Nanobody design against a transposase IS30-like HTH domain-containing protein from Agathobacter

Target sequence: MYISRKYKTVTYENRCQIQEMLKNNKSITIMEVAEKMKFEYSTIYREIRRGTNEDGVYDAQYAQKQYEISMNNRGRKERVLDKNTAMYKFLRQKLIDECVSPQTALDELKKSGIKTDEQYPSKALLYRMMRRGDFE

Starting nanobody, numbered sequentially rather than by an antibody scheme: EVQLVESGGGLVQPGGSLRLSCAASDYTFDEYNMGWYRQAPGKGREFVAAIYINGNTKYADSVKGRFTISRDNSKNTVYLQMNSLRAEDTAVYYCAARYYWSPEPLYWGQGTQVTVSS

Structure prediction before any mutation:
């Protein structure tokens, strides 16, 4: 049931809590962490990847630093979709060949069952991409 | 419970190459750090290479520049490309999986023999 859940950013305090959970329960899964912290699975999966340091260990301070670097970069660069993915090809077909709206294309993408490692693009990003000619 | 099965070992001449594969039986393969370890006769098991959940890698100094670890999450498989093999690389090679919070491997494969000899 997808209601009343707030989209929330993983904070440094959350990262410290994640680190403690992992240290205290060697068998805890990413899904269990997500459930306990009331985040989406994909949010915690990405967080663990962000915070895995050079020794292969999740570290909250390292994760926070990587997050801050990513935020600086995001403010300087526009996201570009990988043209070699099923998600991109599906969206291009809907937006260009079938001429549906970005919202309709996203709704149909959700129903399509296409699995992707990338976060779904926003409606705003799709409109910007169309204006830029990124689907040509 | 994860089962890890190594393959690709064998006899090779010095300077030769081998590619080891390790197939995993776990649908959550993409959540593990994966690694290769080796054990020569009469010695302890030593770290060779690791590839982490985020794709970053780490190598023992003795194999840097000669060995390359990679993974294919769609096939639940980790690979070790071994080039410029030397006699001291002779060992049983083990695939291992560990969680990103644990320094110790949790699951081990059965091992595959690599022998470098003239």
């Amino acid at each position: 049931m997808y209601i009343s859940r707030k989209y929330k950013t993983v904070t440094y305090e959350n990262r410290c809590q994640i680190q403690e959970m992992l240290k205290n329960n060697k068998s805890i899964t990413i899904m269990e962490v997500a459930e306990k912290m009331k985040f989406e699975y994909s949010t915690i999966y990405r967080e663990i990847r962000r915070g895995t340091n050079e020794d292969g260990v999740y570290d909250a301070q390292y994760a926070q630093k990587q997050y801050e670097i990513s935020m600086n970069n995001r403010g300087r660069k526009e996201r570009v979709l990988d043209k070699n993915t099923a998600m991109y090809k599906f969206l291009r077909q809907k937006l260009i060949d079938e001429c549906v709206s970005p919202q309709t294309a996203l709704d149909e993408l959700k129903k399509s069952g296409i699995k992707t490692d990338e976060q779904y693009p926003s409606k705003a990003l799709l409109y910007r991409m169309m204006r830029r000619g990124d689907f040509e | 419970e994860v089962q890890l099965v190594e393959s690709g070992g064998g006899l090779v001449q010095p300077g030769g190459s081998l590619r080891l594969s390790c197939a995993a039986s776990d649908y959550t393969f993409d959540e593990y750090n994966m690694g290769w370890y080796r054990q020569a006769p009469g010695k302890g098991r030593e770290f060779v290479a690791a590839i982490y959940i985020n794709g970053n890698t780490k190598y023992a100094d003795s194999v840097k520049g000669r060995f390359t670890i990679s993974r294919d999450n769609s096939k639940n498989t980790v690979y070790l490309q071994m080039n410029s093999l030397r006699a001291e690389d002779t060992a049983v090679y083990y695939c291992a999986a560990r969680y990103y919070w644990s320094p110790e491997p949790l699951y081990w494969g059965q091992g595959t023999q690599v022998t470098v000899s003239s």

All structures and all effects on binding described here are computed predictions, not measurements.

Trial 1. The edit Y100E, in the binder's CDR3, produces much weaker predicted binding than the starting design has. Y100 rests against the target's L22, I30 and I48, and its backbone hydrogen-bonds to the backbone of target Y58. With glutamate, the model finds no reliable way to place the binder. Burying a negative charge among these hydrophobic helix residues is probably costly. The starting sequence remains the working design.

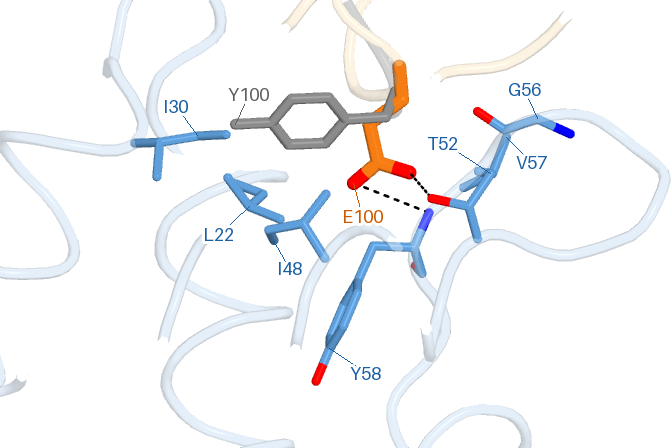
Y100E, with the old side chain in gray, the new one in orange, and target residues L22, I30, I48, T52, G56, V57 and Y58 in blue. Each close-up shows one of several predicted models, with close polar atoms joined by dashes; the text follows the consensus of the predictions, so the two can differ.

Trial 2. Under D30N, in CDR1, predicted affinity for the target goes up. D30 hydrogen-bonds through its backbone to the target's Y45, and N30 also forms a hydrogen bond with that tyrosine. Asparagine is about the same size as aspartate, but it is neutral and its side chain can donate as well as accept hydrogen bonds, which may suit this spot better. D30N enters the working design.

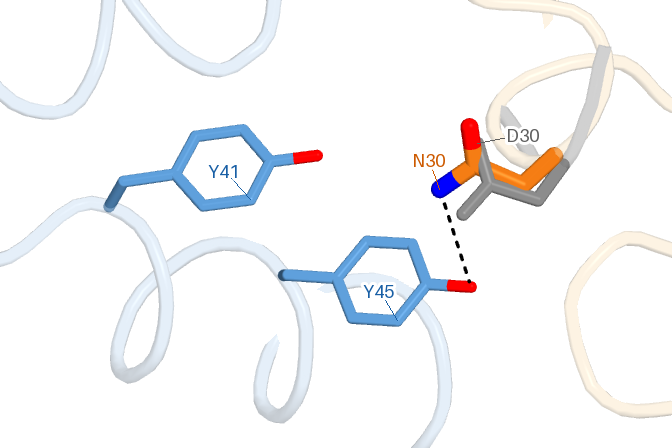
D30N beside target residues Y41 and Y45.

Trial 3. For the variant combining E31L in CDR1 with N54K in CDR2, we'd expect binding to be far weaker than the working design's. E31 lies against the target's I30 and hydrogen-bonds to its Y41. N54 sits against target R49 and T52 and hydrogen-bonds to their backbones. The variant's placement is too uncertain to read contacts from. Leucine has no polar group for Y41, and lysine brings a positive charge near R49, so either edit could be responsible. Neither is kept.

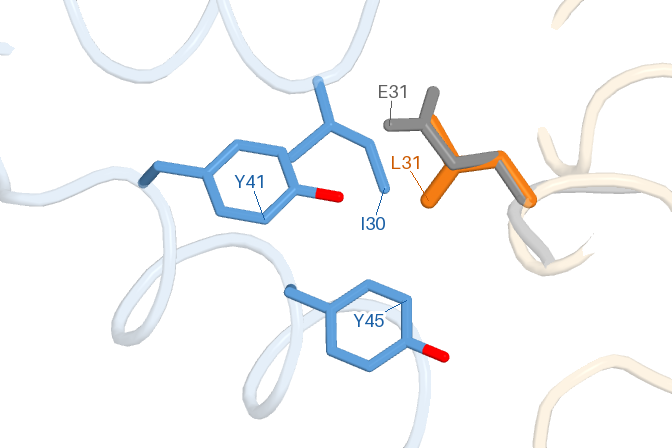
E31L, with the variant laid onto the earlier design's pose, near target residues I30, Y41 and Y45.

Trial 4. The CDR2 edit K58R results in weaker modelled binding. K58 forms a salt bridge with D55 in a target loop, and R58 forms it too, so the contacts don't explain the loss. Preserving a charge pair does not guarantee an equivalent design. Lysine stays.

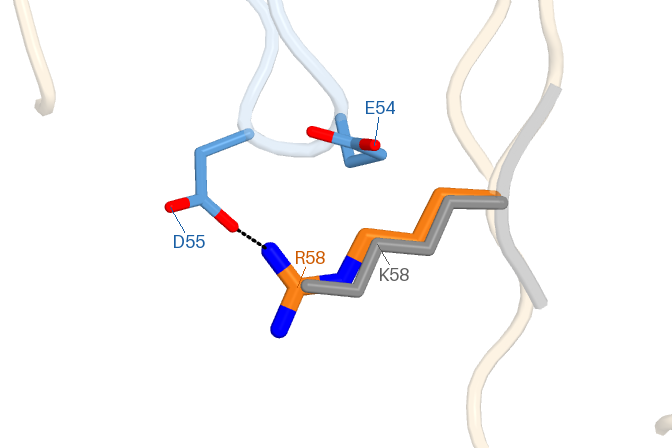
K58R beside target residues E54 and D55.

Trial 5. Under N54Y in CDR2 together with Y99F in CDR3, computed affinity drops sharply. N54Y replaces the small amide bonded to the backbone of target R49 and T52 with a bulky ring. Y99F removes a hydroxyl from a residue that only grazes the target's K26 to T29 stretch and G56. No dependable complex emerges. Position 54 is the likelier cause, having more contact to lose, but this trial cannot separate the edits. Both are discarded.

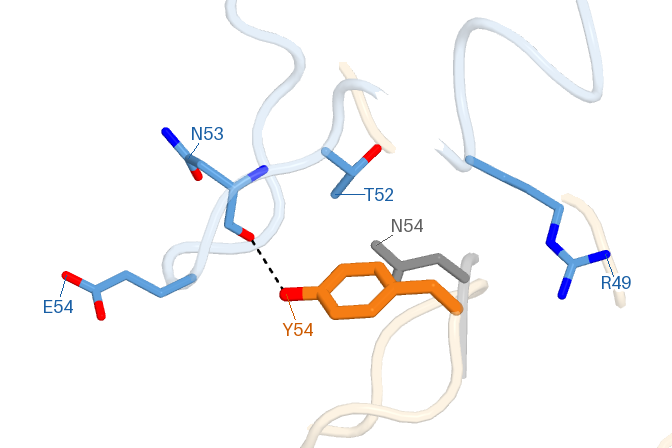
N54Y among target residues R49, T52, N53 and E54.

Trial 6. For the E31G variant, binding is expected to be much weaker than the working design's. Glycine makes no lasting contact with the target, so the packing on target I30 and the hydrogen bond to target Y41 are gone. The neighboring binder residue N30 also loses its bond to target Y45. This suggests that the glutamate, with a nonpolar stem and a polar tip, helps seat this part of CDR1. E31 is retained.

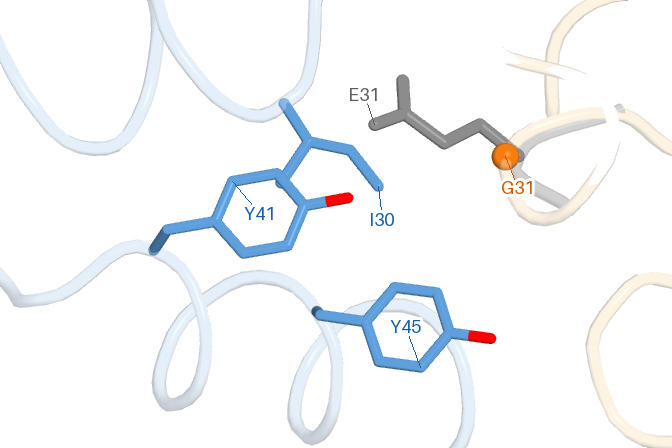
E31G near target residues I30, Y41 and Y45.

Trial 7. Making I53L and N54G together in CDR2 gives far weaker predicted binding. I53 nestles against the target's Y45, I48, R49 and T52, and its backbone hydrogen-bonds to R49. N54 grips the backbone of R49 and T52 next door. Reshaping one side chain and removing the other leaves the model unsure where the binder sits, and the share due to each edit is unclear from this pair. The working design is unchanged.

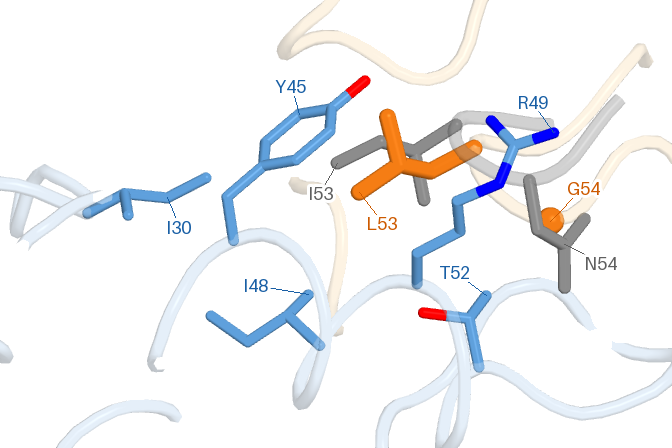
I53L and N54G with target residues I30, Y45, I48, R49 and T52.

Trial 8. Under I53L alone, predicted affinity goes down. Leucine keeps the packing on target I48, R49 and T52 and the backbone hydrogen bond to R49, but it no longer presses against Y45. Isoleucine branches closer to the backbone and apparently fits this helix surface better. The loss is smaller than in trial 7, which suggests that N54G contributed there. I53 stays.

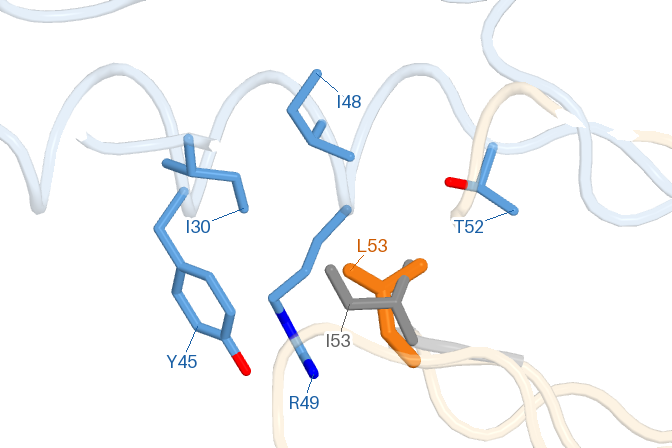
I53L with target residues I30, Y45, I48, R49 and T52.

Trial 9. For the P103G variant, edited in CDR3, we'd expect binding to be stronger than the working design's. P103 has no consistent contact with the target, and G103 merely brushes target V57, so direct contact explains little. Proline restricts the backbone while glycine frees it, and that freedom may let CDR3 settle more comfortably. P103G joins D30N in the working design.

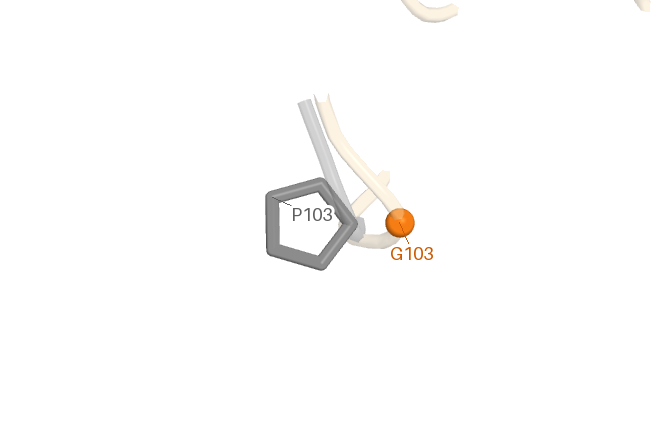
P103G, with no target residue close enough to be drawn.

Trial 10. The CDR3 edit S102R leaves modelled binding essentially unaltered. S102 only skims the target's V57, whereas the longer arginine lies against it. Binder W101 also picks up packing on target Q19 and V57. The added contact brings no clear predicted benefit, perhaps because holding a long, flexible side chain in place has its own cost. The working design keeps serine.

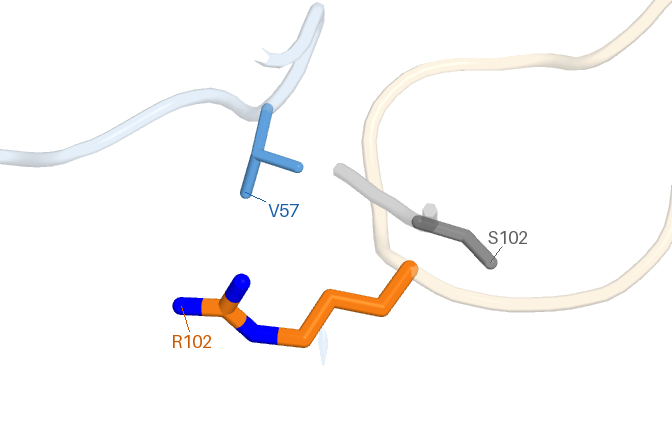
S102R next to target residue V57.

Trial 11. Under G103I, computed affinity for the target falls. Isoleucine, like glycine, makes only glancing contact with target V57, so its hydrophobic bulk adds no real packing. Proline and the β-branched isoleucine both limit backbone conformations, and both fare worse than glycine, which fits the idea that this position benefits from flexibility. G103 remains.

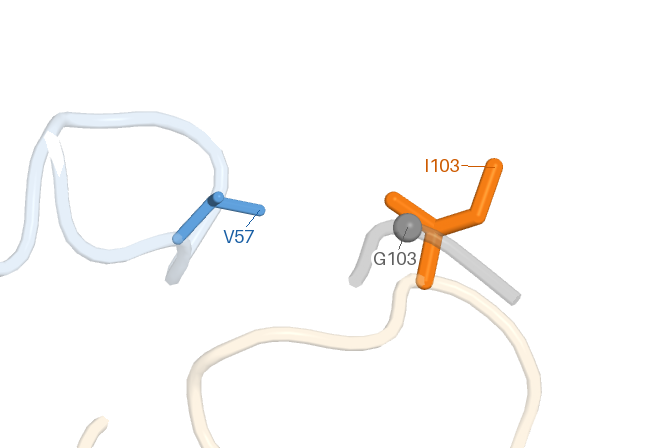
G103I next to target residue V57.

Trial 12. For the Y52E variant, edited in CDR2, expected binding is far weaker than the working design's. The binder's Y52 lies along the target loop at T52, E54, D55 and G56 and hydrogen-bonds to the backbone of E54. With glutamate, no trustworthy binding arrangement is found. The edit removes a broad ring and puts a negative charge beside acidic residues, and either change could matter. It is not adopted.

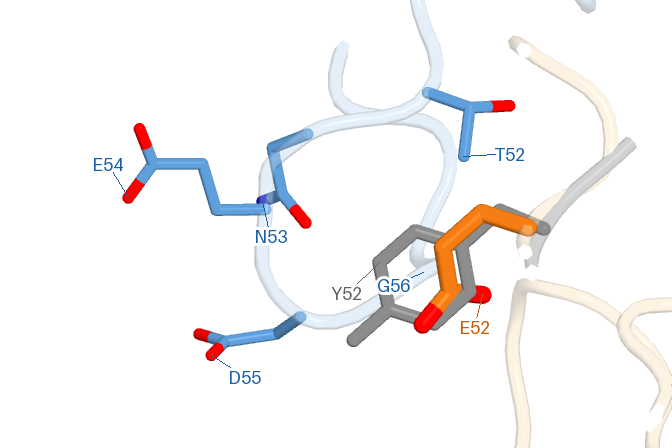
Y52E against target residues T52, N53, E54, D55 and G56.

Trial 13. Y52N produces much weaker predicted binding. Again the model cannot settle on a position for the binder. Asparagine is neutral and can hydrogen-bond, but it is too short to cover the target's T52 to G56 loop as tyrosine does. Charge repulsion therefore seems insufficient to explain trial 12, and loss of the ring is the common factor. Y52 stays.

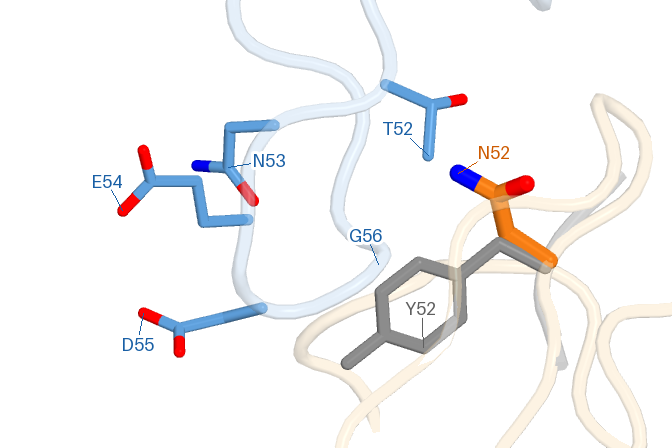
Y52N, with the variant laid onto the earlier design's pose, near target residues T52, N53, E54, D55 and G56.

Trial 14. Under the paired CDR3 edits Y100Q and W101Y, predicted affinity rises. Q100 keeps the backbone-to-backbone hydrogen bond with target Y58 and the packing on I48, but trades Y100's contacts with L22 and I30 for T52, V57 and Y58. W101 lay against target L22 and K26, and the smaller Y101 retains only K26. Elsewhere, binder N30 gains a hydrogen bond to target Y41, E31 gains one to the backbone of target I30, and Y99 comes to rest on target I28. Smaller side chains may let the binder seat differently, though neither edit can be credited alone. Glutamine is close to glutamate in shape, which hints that charge was the problem in trial 1. Both edits enter the working design.

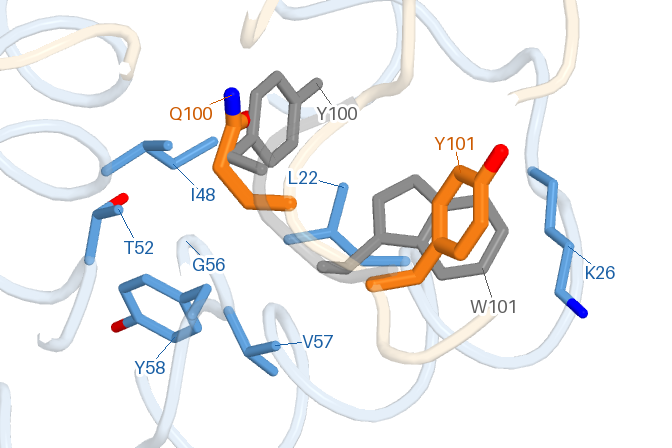
Y100Q and W101Y with target residues L22, K26, I48, T52, G56, V57 and Y58.

Trial 15. For the Y52R variant, we'd expect binding to be much weaker than the working design's. Arginine might seem a good partner for the target's E54 and D55, yet the model gives no credible placement. Negative, neutral polar and positive replacements all fare badly, so the tyrosine's flat surface and backbone hydrogen bond probably matter more than charge matching. Y52 is kept.

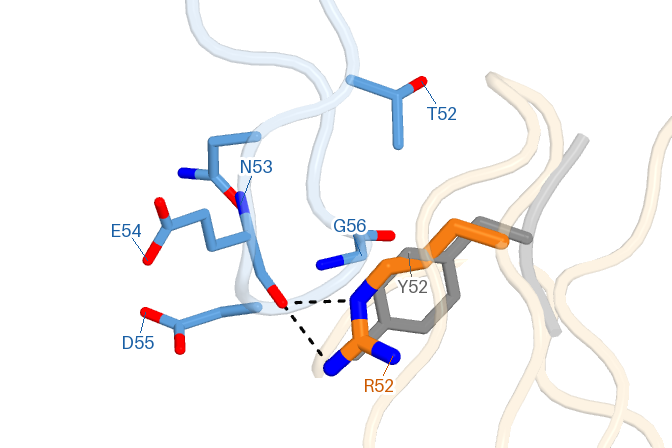
Y52R against target residues T52, N53, E54, D55 and G56.

Trial 16. Y101M yields weaker computed binding. Y101 leans on the target's K26, while methionine contacts G56 instead. Binder Q100 shifts from target I48 and T52 to L22, and binder N30 switches its hydrogen bond from target Y41 to Y45. An aromatic ring against the lysine may help hold the arrangement reached in trial 14. The working design retains Y101.

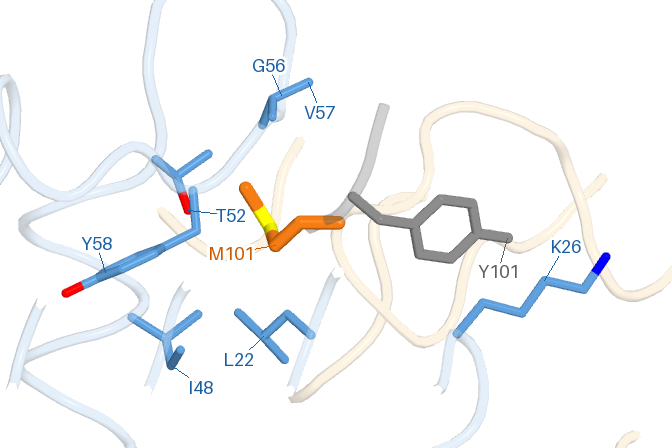
Y101M with target residues L22, K26, I48, T52, G56, V57 and Y58.

Trial 17. Under N54G alone, predicted affinity goes down steeply. Glycine loses the hydrogen bonds to the backbone of target R49 and T52 and is left just grazing R49. The effect spreads: binder Y52 comes away from target T52, Y99 leaves target I28, and Q100 loses its backbone bond to target Y58. Binder N30 gains packing on target Y45, which does not compensate. N54 appears to anchor the wider interface, consistent with the poor results of trials 3, 5 and 7. The edit is dropped.

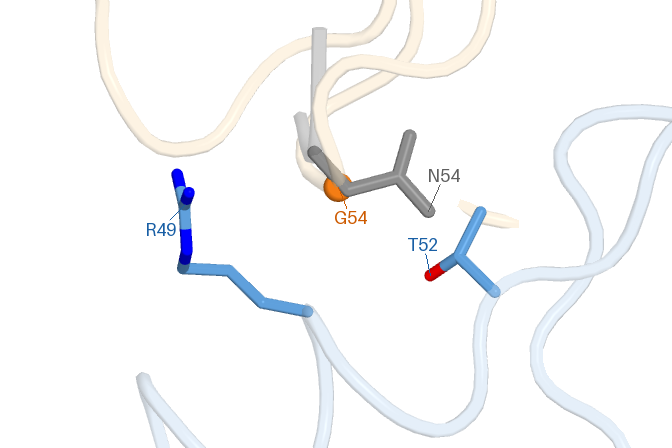
N54G beside target residues R49 and T52.

The best design overall is the one from trial 14, carrying D30N, Y100Q, W101Y and P103G. Its modelled interface is confident, and it is predicted to bind far better than the starting design.

Final sequence: EVQLVESGGGLVQPGGSLRLSCAASDYTFNEYNMGWYRQAPGKGREFVAAIYINGNTKYADSVKGRFTISRDNSKNTVYLQMNSLRAEDTAVYYCAARYQYSGEPLYWGQGTQVTVSS

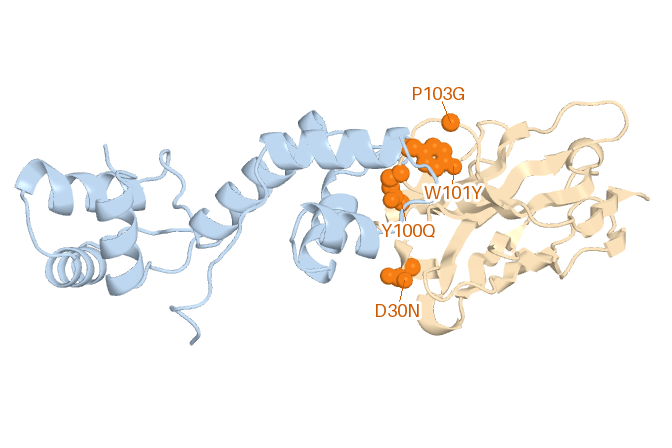
The whole final complex, with the target in pale blue, the binder in pale orange and the side chains that differ from the start as orange spheres.

The predictions favor a binder whose CDR2 fits closely to the target's Y45 to R49 helix segment and the loop after it. That means tyrosine at 52 to lie along the loop, isoleucine at 53 to reach Y45, asparagine at 54 to bond to the target backbone, and lysine at 58 to pair with D55. In CDR1, they favor neutral asparagine at 30 and glutamate at 31, both hydrogen-bonded to target Y41. Binder N33 and R98 also bond to the target loop's backbone, but no trial tests them.

In CDR3, the predictions favor glutamine at 100, with its backbone paired to target Y58, together with tyrosine at 101 against target K26, and a flexible glycine at 103. They count against a negative charge at 100, glycine at 31 or 54, glutamate, asparagine or arginine at 52, methionine at 101, and conformationally restricted residues at 103. Even the conservative swaps I53L and K58R lower predicted affinity, and the extra contact from arginine at 102 offers no clear gain.